The target is ribosomal RNA large subunit methyltransferase H from Bacteroidota, or possibly one domain of it.

Target sequence: MKTTLLVVGRTVEQHYITAINDYIQRTKRFITFDMEVIPELKNTKSLSMDQQKEKEGELILKALQPGDVIVLLDEHGKEMRSLEFADYMKRKMNTVNKRLVFVIGGPYGFSEKVYQVANEKISMSKMTFSHQMIRLIFVEQIYRAMTILNGGPYHHE

Starting binder, a helical miniprotein of 64 residues: HPTKEEQRAMLKGLIAFLEKRYEEYKAPEYEEVKDFMDSEEDFQKFLANQSNLIEALKEELRNL

Modelled complex:
């Protein structure tokens, strides 16, 4: 199984970049993991919220491959504690043959077409976070899941 | 676009999340996390990256 975090737009703050890359490199010691960046749309000032979601959605769909298992990071998805997410990853490692793709949308969320192709929706928190912040939370949570699965320490949530 | 009030709430939430994790990594019951590190120096770098991130976010919050 390969695991990809697919994001819309570049990470812009250096302190986020440094922390995210550190977690990505540490997670790669356990699984095949990468982060794929869809370039930001140009001239979004002239787009409505829905138009931006639709254009970003088309780019997301283009980045997907046949046989991908697609999981949206969505604040209304199933919330998972660290142990639950570790079990989730274990199940995916046993059942996904090609690529497991976690998707973080742009600032306005996902288009209808993206929701239609998604297999699952999960949430790392019930709190609302920016799409930049969700990247950091996710890479921390996947690293923690890998350490749990490999006999690392666990603390009650 | 989120309001300044919403941005402040998001930053506070993220800082709280990261501070809780930072204290967990420092706690004695997490001593075994060092087994996934290349060295004591690597572990201290990991903690420093967390601390630097938290301080940068706190500065961002102050400047909001």
């Amino acid at each position: 199984m390969k695991t990809t975090l697919l994001v819309v737009g570049r990470t812009v703050e250096q302190h986020y970049i440094t922390a995210i890359n550190d977690y990505i490199q540490r997670t790669k010691r356990f699984i095949t993991f990468d982060m794929e960046v869809i370039p930001e749309l140009k001239n979004t000032k002239s787009l409505s919220m829905d138009q931006q979601k639709e254009k970003e959605g088309e780019l997301i769909l283009k980045a997907l491959q046949p046989g991908d298992v697609i999981v949206l990071l969505d604040e209304h998805g199933k919330e998972m504690r660290s142990l639950e997410f570790a079990d989730y990853m274990k199940r995916k490692m046993n059942t996904v043959n090609k690529r497991l793709v976690f998707v973080i949308g742009g600032p306005y969320g996902f288009s209808e077409k993206v929701y239609q192709v998604a297999n699952e929706k999960i949430s790392m928190s019930k709190m609302t976070f920016s799409h930049q912040m969700i990247r950091l939370i996710f890479v921390e949570q996947i690293y923690r899941a890998m350490t749990i699965l490999n006999g690392g320490p666990y603390h009650h949530e | 676009h989120p309001t300044k009030e919403e941005q402040r709430a998001m930053l506070k939430g993220l800082i709280a999340f990261l501070e809780k994790r930072y204290e967990e990594y420092k706690a004695p019951e997490y001593e075994e996390v060092k087994d996934f590190m290349d060295s004591e120096e690597d572990f201290q770098k990991f903690l420093a990256n967390q601390s630097n991130l938290i301080e940068a976010l706190k500065e961002e919050l102050r400047n909001l």

The site spans two helical stretches of the target, His15 to Phe30 and Met133 to Asn150, along with nearby loops. It mixes nonpolar side chains, such as Met133, Leu136 and Ile137, with charged ones, such as Asp22, Arg26, Glu140 and Arg144. Structures and outcomes alike are computed, with no laboratory measurement behind them.

Each variant is made from, and compared with, the best design so far, initially the starting binder. All mutations are in the binder, as are all residues below unless identified as the target's.

How do Leu11→Val, Asp42→His and Asn49→Gln together change affinity for the target?

Prediction: They probably leave it unchanged, and the starting design stays. Val11 keeps leucine's contact with target Met133. His42 gives up the salt bridge to target Arg26, while the hydrogen bond from position 49 moves from target Asp22 to that arginine. The effects may be individually small or may cancel.

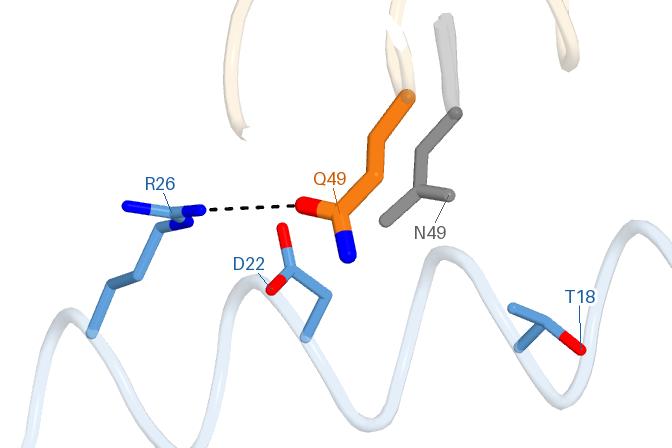
Asn49→Gln near target Thr18, Asp22 and Arg26, with the old side chain gray, the new one orange and target residues blue. Only one of the repeated predictions is pictured each time, with dashes for its possible hydrogen bonds; the discussion ignores those that don't recur across predictions.

Will the target be bound less tightly after Glu24→Ile, Glu32→Asn and Leu53→Lys?

Prediction: Yes, far less tightly. Originally, Glu24 pairs with target Arg144, Glu32 grazes target Pro153, and Leu53 nestles against target His15, Tyr16 and Leu136. The variant cannot be placed reliably, so its contacts are unknown. Putting a charge in leucine's largely nonpolar niche is a plausible cause, but that mutation is not tested alone.

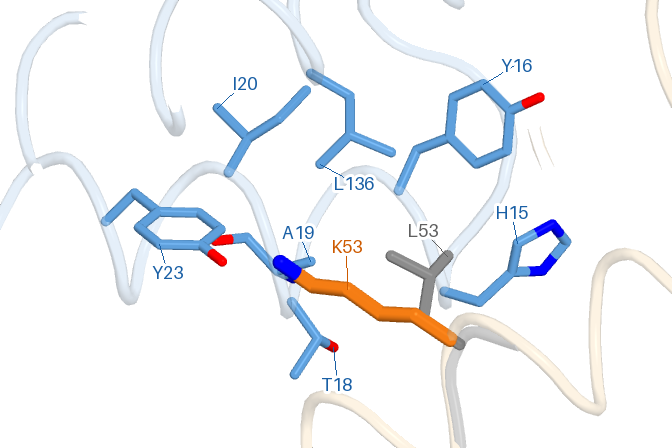
Leu53→Lys laid onto the earlier pose, near target His15, Tyr16, Ala19 and Leu136.

Does Asp42→Asn make the binder bind the target better?

Prediction: No, binding stays about the same. The salt bridge to target Arg26 gives way to a backbone hydrogen bond with the same residue. As with histidine here, the result suggests that position 42 does not need a negative charge.

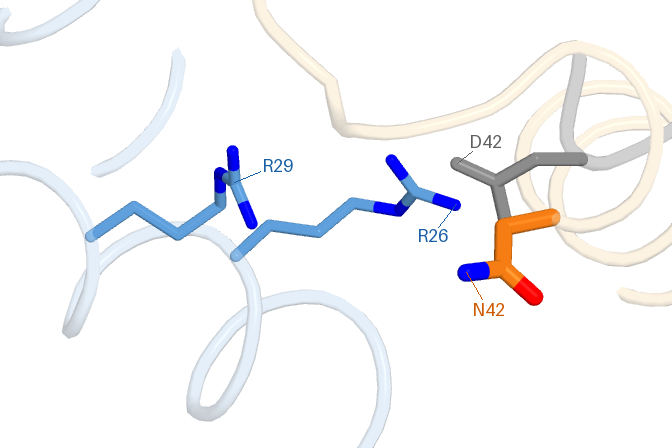
Asp42→Asn beside target Arg26 and Arg29.

Is there any binding penalty from Glu24→Ser?

Prediction: None, and no bonus either. Glu24 forms a salt bridge with target Arg144 and rests against target His155. The smaller, neutral serine hydrogen-bonds to the same arginine, so the charge pair appears dispensable.

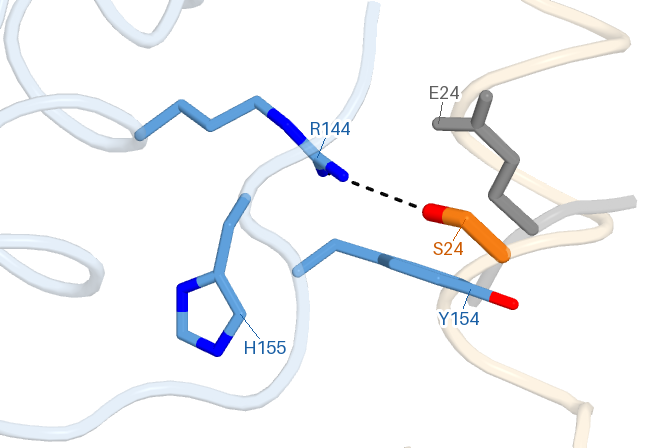
Glu24→Ser with target Arg144, Tyr154 and His155.

What does Asn49→Met do to binding?

Prediction: It enhances binding, and this variant becomes the best design so far. Asn49, in the binder's third helix, hydrogen-bonds to target Asp22, whereas methionine lies against target Ala19, Asp22 and Tyr23. Covering that surface with a flexible, nonpolar side chain seems to outweigh losing both asparagine's hydrogen bond and the one from Gln50 to target Tyr23.

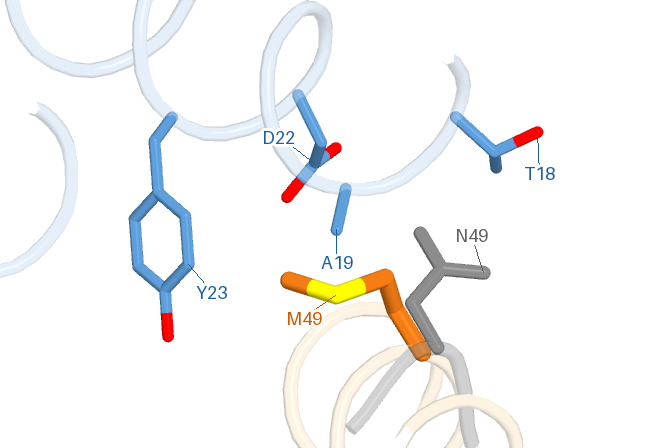
Asn49→Met with target Thr18, Ala19, Asp22 and Tyr23.

For the Met49→His variant, what is the direction of any change in binding?

Prediction: Downward, as binding deteriorates, so Met49 stays. Histidine touches target Thr18 and Asp22 but lacks methionine's contacts with target Ala19 and Tyr23. Gln50 regains its hydrogen bond without rescuing the variant, which supports the idea that nonpolar packing matters more here.

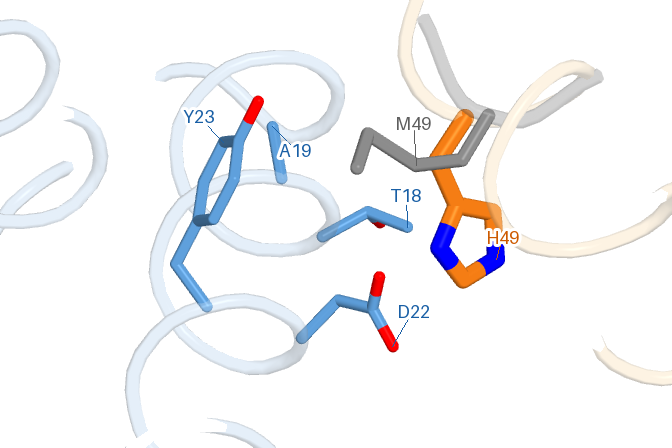
Met49→His with target Thr18, Ala19, Asp22 and Tyr23.

How does Phe36→Met change affinity for the target?

Prediction: It probably leaves it unchanged, and Phe36 stays. From the second helix, phenylalanine lies against target Phe30, Thr147, Asn150 and Gly152. Methionine covers nearly the same patch, though the backbone hydrogen bond to target Arg29 is lost. A large nonpolar side chain seems sufficient here, with or without a ring.

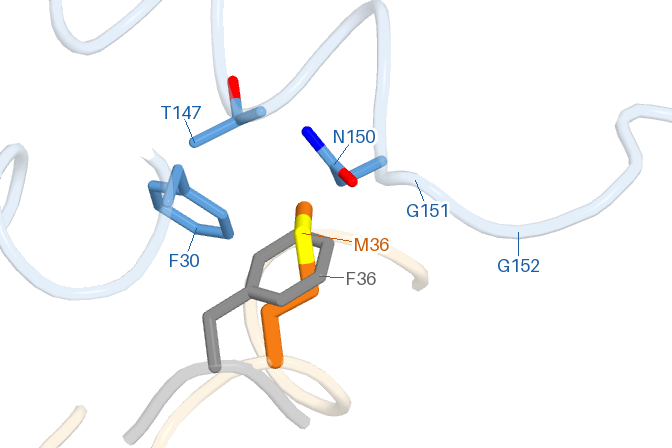
Phe36→Met with target Phe30, Thr147, Asn150, Gly151 and Gly152.

Will the target be bound less tightly after Lys20→His, Arg21→Tyr and Glu32→Met?

Prediction: No, about equally tightly, and the mutations are not kept. Positions 20 and 32 only skim the target before and after. Tyr21 loses arginine's salt bridges to target Glu140 and Glu157, but still hydrogen-bonds to target Ser82 and lies against target Glu140 and Arg144. Removing a positive charge beside that arginine may offset the loss.

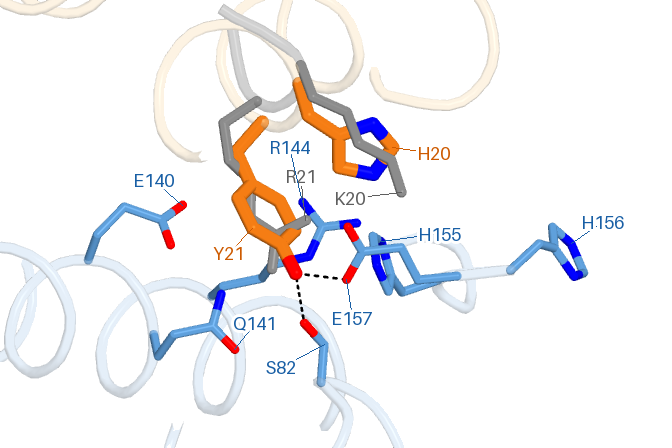
Arg21→Tyr and Lys20→His near target Ser82, Glu140, Arg144 and Glu157.

Does Arg21→Trp make the binder bind the target better?

Prediction: No, binding stays about the same. Tryptophan gives up arginine's salt bridges and its hydrogen bonds to target Ser82 and Gln141, and rests on target Ile137 and Glu140. As with tyrosine, a broad ring appears able to stand in for the charged side chain at this first-helix position.

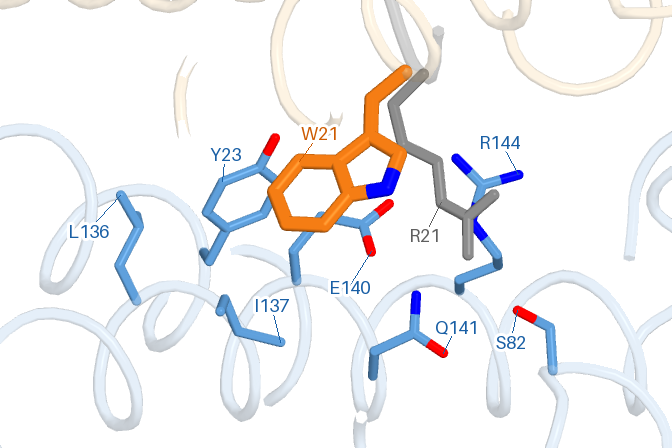
Arg21→Trp with target Ser82, Ile137, Glu140, Gln141 and Arg144.

Is there any binding penalty from Arg21→Trp, Phe46→Asp and Met49→Glu?

Prediction: Yes, a large one. Tryptophan is tolerated alone, so suspicion falls on the third-helix mutations. Asp46 gains a salt bridge to target Arg26 but loses phenylalanine's contacts with target Tyr23 and Tyr143, while Glu49 loses methionine's packing. Both acids also sit near target Asp22. Lost nonpolar contact and charge repulsion probably combine, though each mutation's share is unknown.

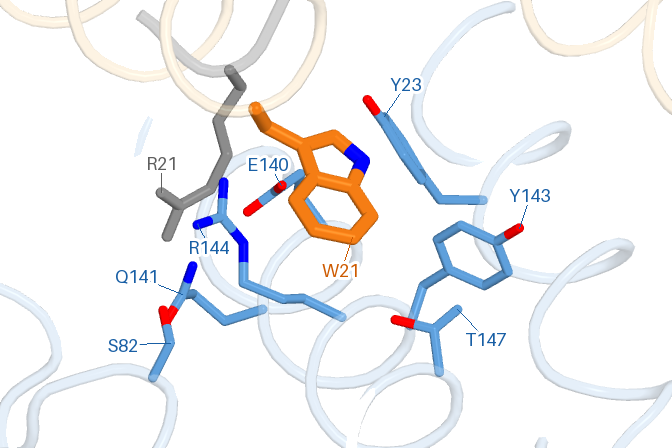
Arg21→Trp in the triple variant, near target Glu140, Tyr143 and Arg144.

What do Leu14→Ile, Phe17→Asn and Gln50→Phe do to binding?

Prediction: They impair it severely. Ile14 still touches target Met133 and Ile137 but no longer reaches target Tyr16 or Leu136. Phe17 lies across target Ile137, Glu140 and Gln141, whereas the small, polar asparagine finds no lasting partner. Phe50 makes fuller contact with target Tyr23 than glutamine does, so the losses along the first helix are the likelier cause.

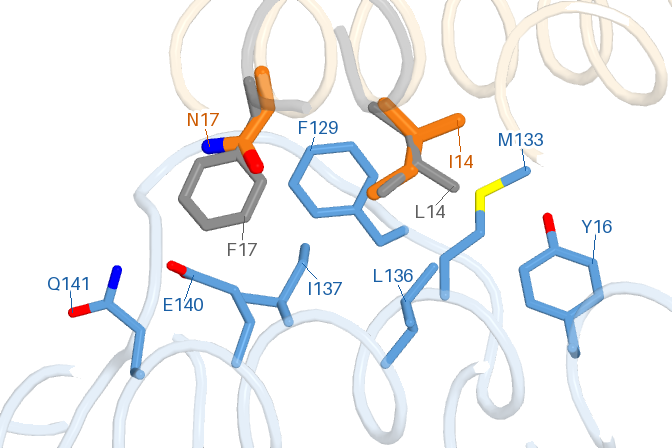
Leu14→Ile and Phe17→Asn near target Tyr16, Met133, Leu136, Ile137 and Glu140.

For the Phe17→Asp variant, in which direction does binding move, if at all?

Prediction: Downward. Aspartate holds none of the ring's contacts with target Ile137, Glu140 and Gln141. The binder also shifts, and Met10 leaves target Thr128, Phe129 and Ser130 for the neighboring Met127. This single mutation suggests that Phe17 helps seat the first helix, a job for which a short, charged side chain is poorly suited.

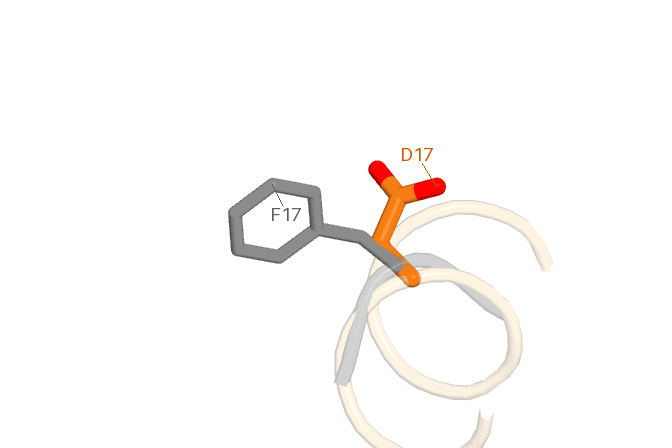
Phe17→Asp with the old binder laid onto the new pose and no target residue near enough to draw.

How does Met37→Gln change affinity for the target?

Prediction: It probably leaves it unchanged. Met37, in a loop, only brushes target Arg26, Arg29 and Tyr143, and glutamine makes no consistent contact. Nearby, Asp42 takes over from Asp38 in pairing with target Arg29. Position 37 seems to have little to lose.

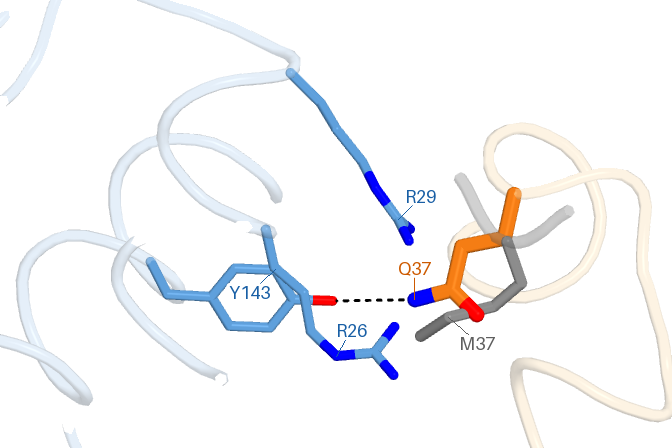
Met37→Gln near target Arg26, Arg29 and Tyr143.

Will the target be bound less tightly after Phe17→Tyr?

Prediction: No, about equally tightly, and Phe17 stays. Tyrosine keeps a ring against target Ile137 and Glu140 and adds hydrogen bonds to target Glu140 and Gln141, while Arg21 loses its own bond to the latter. The ring appears to be what counts, with no net gain from the hydroxyl.

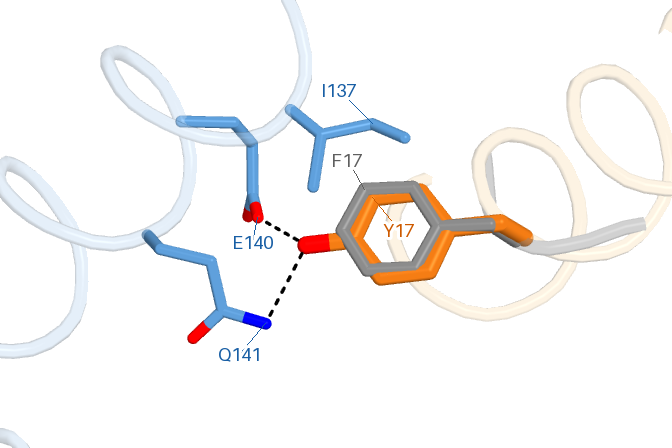
Phe17→Tyr with target Ile137, Glu140 and Gln141.

Do Glu29→Ser, Tyr30→Phe and Glu60→Asp make the binder bind the target better?

Prediction: Yes, binding goes up, and all three join Met49 in the best design so far. Glu29 grazes target Pro153, and Tyr30 hydrogen-bonds to target Thr147 and touches target Pro153 and His155, yet neither replacement keeps a stable contact. Asp60 preserves the hydrogen bond to target His15. These contacts do not explain the gain. It may be indirect, since Tyr25 now settles against target Glu140, Tyr143 and Tyr154, but no single mutation can be credited.

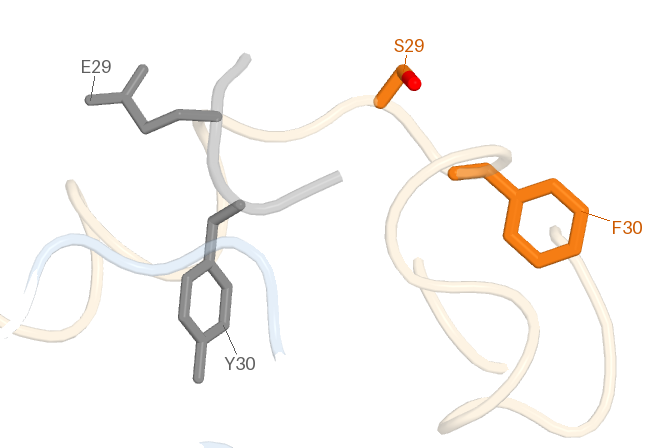
Tyr30→Phe and Glu29→Ser with the old binder laid onto the new pose and no target residue near enough to draw.

Is there any binding penalty from Asp35→Glu, Phe36→Met and Met37→Phe?

Prediction: None, and no bonus either, so they are not carried forward. Either acid at position 35 only skims target Arg29. Met36 again keeps the contacts with target Phe30 and Thr147. Phe37 leans on target Arg26 more fully than methionine does, without evident benefit in this combination.

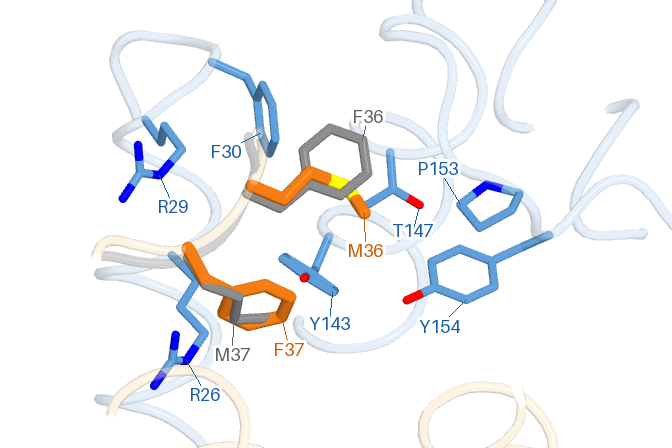
Phe36→Met and Met37→Phe near target Arg26, Arg29, Phe30, Thr147 and Tyr154.

What do His1→Gln, Phe36→Met and Met49→Ile do to binding?

Prediction: They leave it essentially unchanged. His1 has only a glancing contact with target Tyr108 to lose, and Met36 sits as in the previous variant. Ile49 keeps target Ala19 and Asp22 as neighbors and trades target Tyr23 for Thr18. That suggests position 49 needs nonpolar character more than methionine's exact shape.

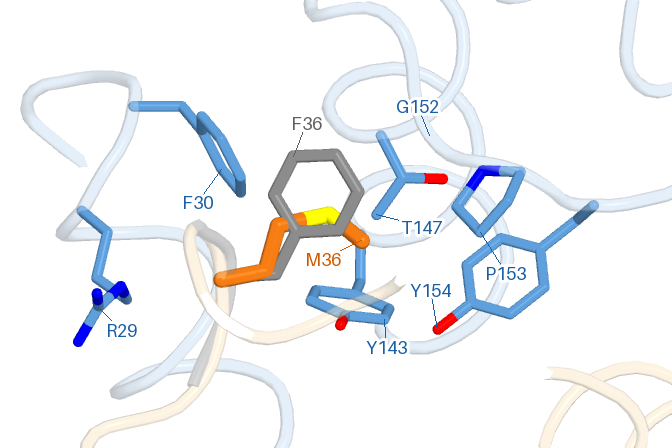
Phe36→Met with target Arg29, Phe30, Thr147, Gly152 and Tyr154.

For the variant with Met10→Tyr, Phe17→Met and Met37→Glu, what is the direction of any change in binding?

Prediction: Downward, as binding deteriorates. Tyr10 retains the contacts with target Thr128, Phe129 and Met133, and Glu37 gains salt bridges to target Arg26 and Arg29. Met17, however, reaches only target Ile137, leaving target Glu140 and Gln141. Losing the ring fits the other results at position 17, although its effect is not isolated here.

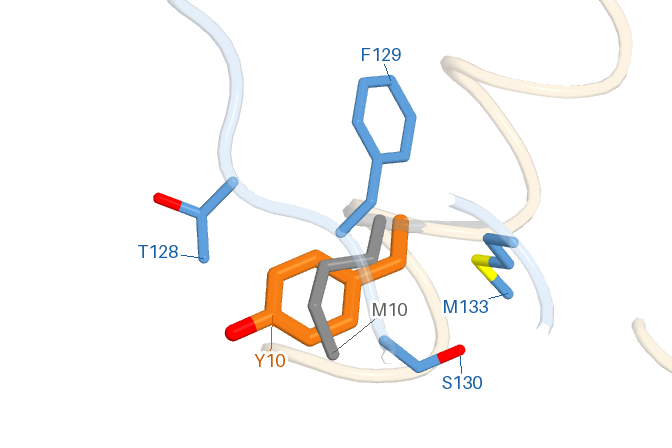
Met10→Tyr with target Thr128, Phe129, Ser130 and Met133.

How do Phe17→Lys, Tyr25→Glu and Asp60→Gln change affinity for the target?

Prediction: They probably lower it sharply. Lys17 loses phenylalanine's hold on the target. Glu25 pairs with target Arg144 but gives up tyrosine's contacts with target Glu140 and Tyr143, and the hydrogen bond from position 60 moves from target His15 to Tyr16. The binder shifts, pulling Met10 off its usual partners. Replacing two well-packed rings with charges is the likely cause.

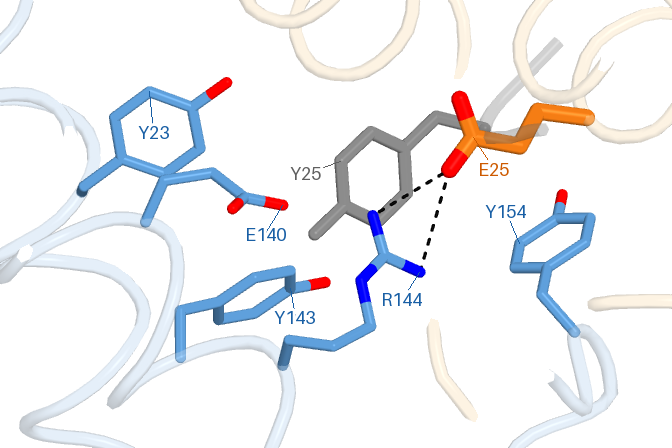
Tyr25→Glu near target Tyr23, Glu140, Tyr143, Arg144 and Tyr154.

The best design overall carries Glu29→Ser, Tyr30→Phe, Asn49→Met and Glu60→Asp. It is predicted to bind far better than the starting binder, with a confidently modelled interface.

Final sequence: HPTKEEQRAMLKGLIAFLEKRYEEYKAPSFEEVKDFMDSEEDFQKFLAMQSNLIEALKEDLRNL

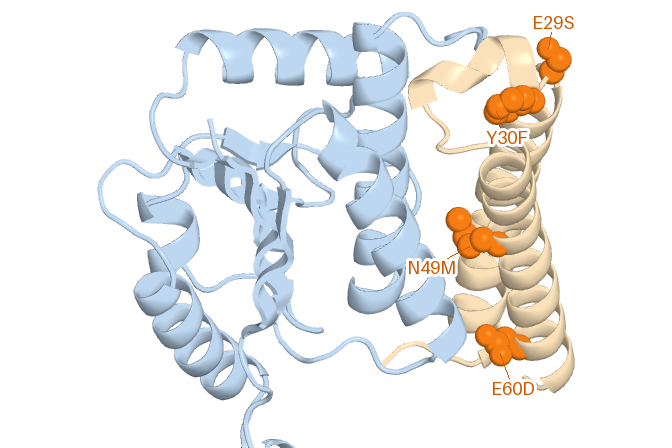
The whole final complex, with the target pale blue, the binder pale orange and the side chains that differ from the start as orange spheres.

What does this target want from a binder?

The predictions favor broad nonpolar and aromatic contact. On the first helix, Met10, Leu11 and Leu14 cover the region around target Met133, and Tyr25 lies against target Glu140, Tyr143 and Tyr154. Position 17 does best with phenylalanine or tyrosine over target Ile137 and Glu140, and every variant lacking that ring fares worse. On the second helix, position 36 accepts phenylalanine or methionine against target Phe30 and Thr147. On the third, position 49 favors a nonpolar side chain beside target Ala19, with methionine the best supported and isoleucine apparently tolerated. Phe46 and Leu53 also look important, though the evidence for them, as for Leu14 and Tyr25, comes from combined mutations.

Individual salt bridges seem to matter less, since positions 21, 24 and 42 can each lose their charge at little predicted cost. The predictions argue against trading a well-packed side chain for a charged or small polar one, especially at position 17, and against placing acids at positions 46 and 49 beside target Asp22.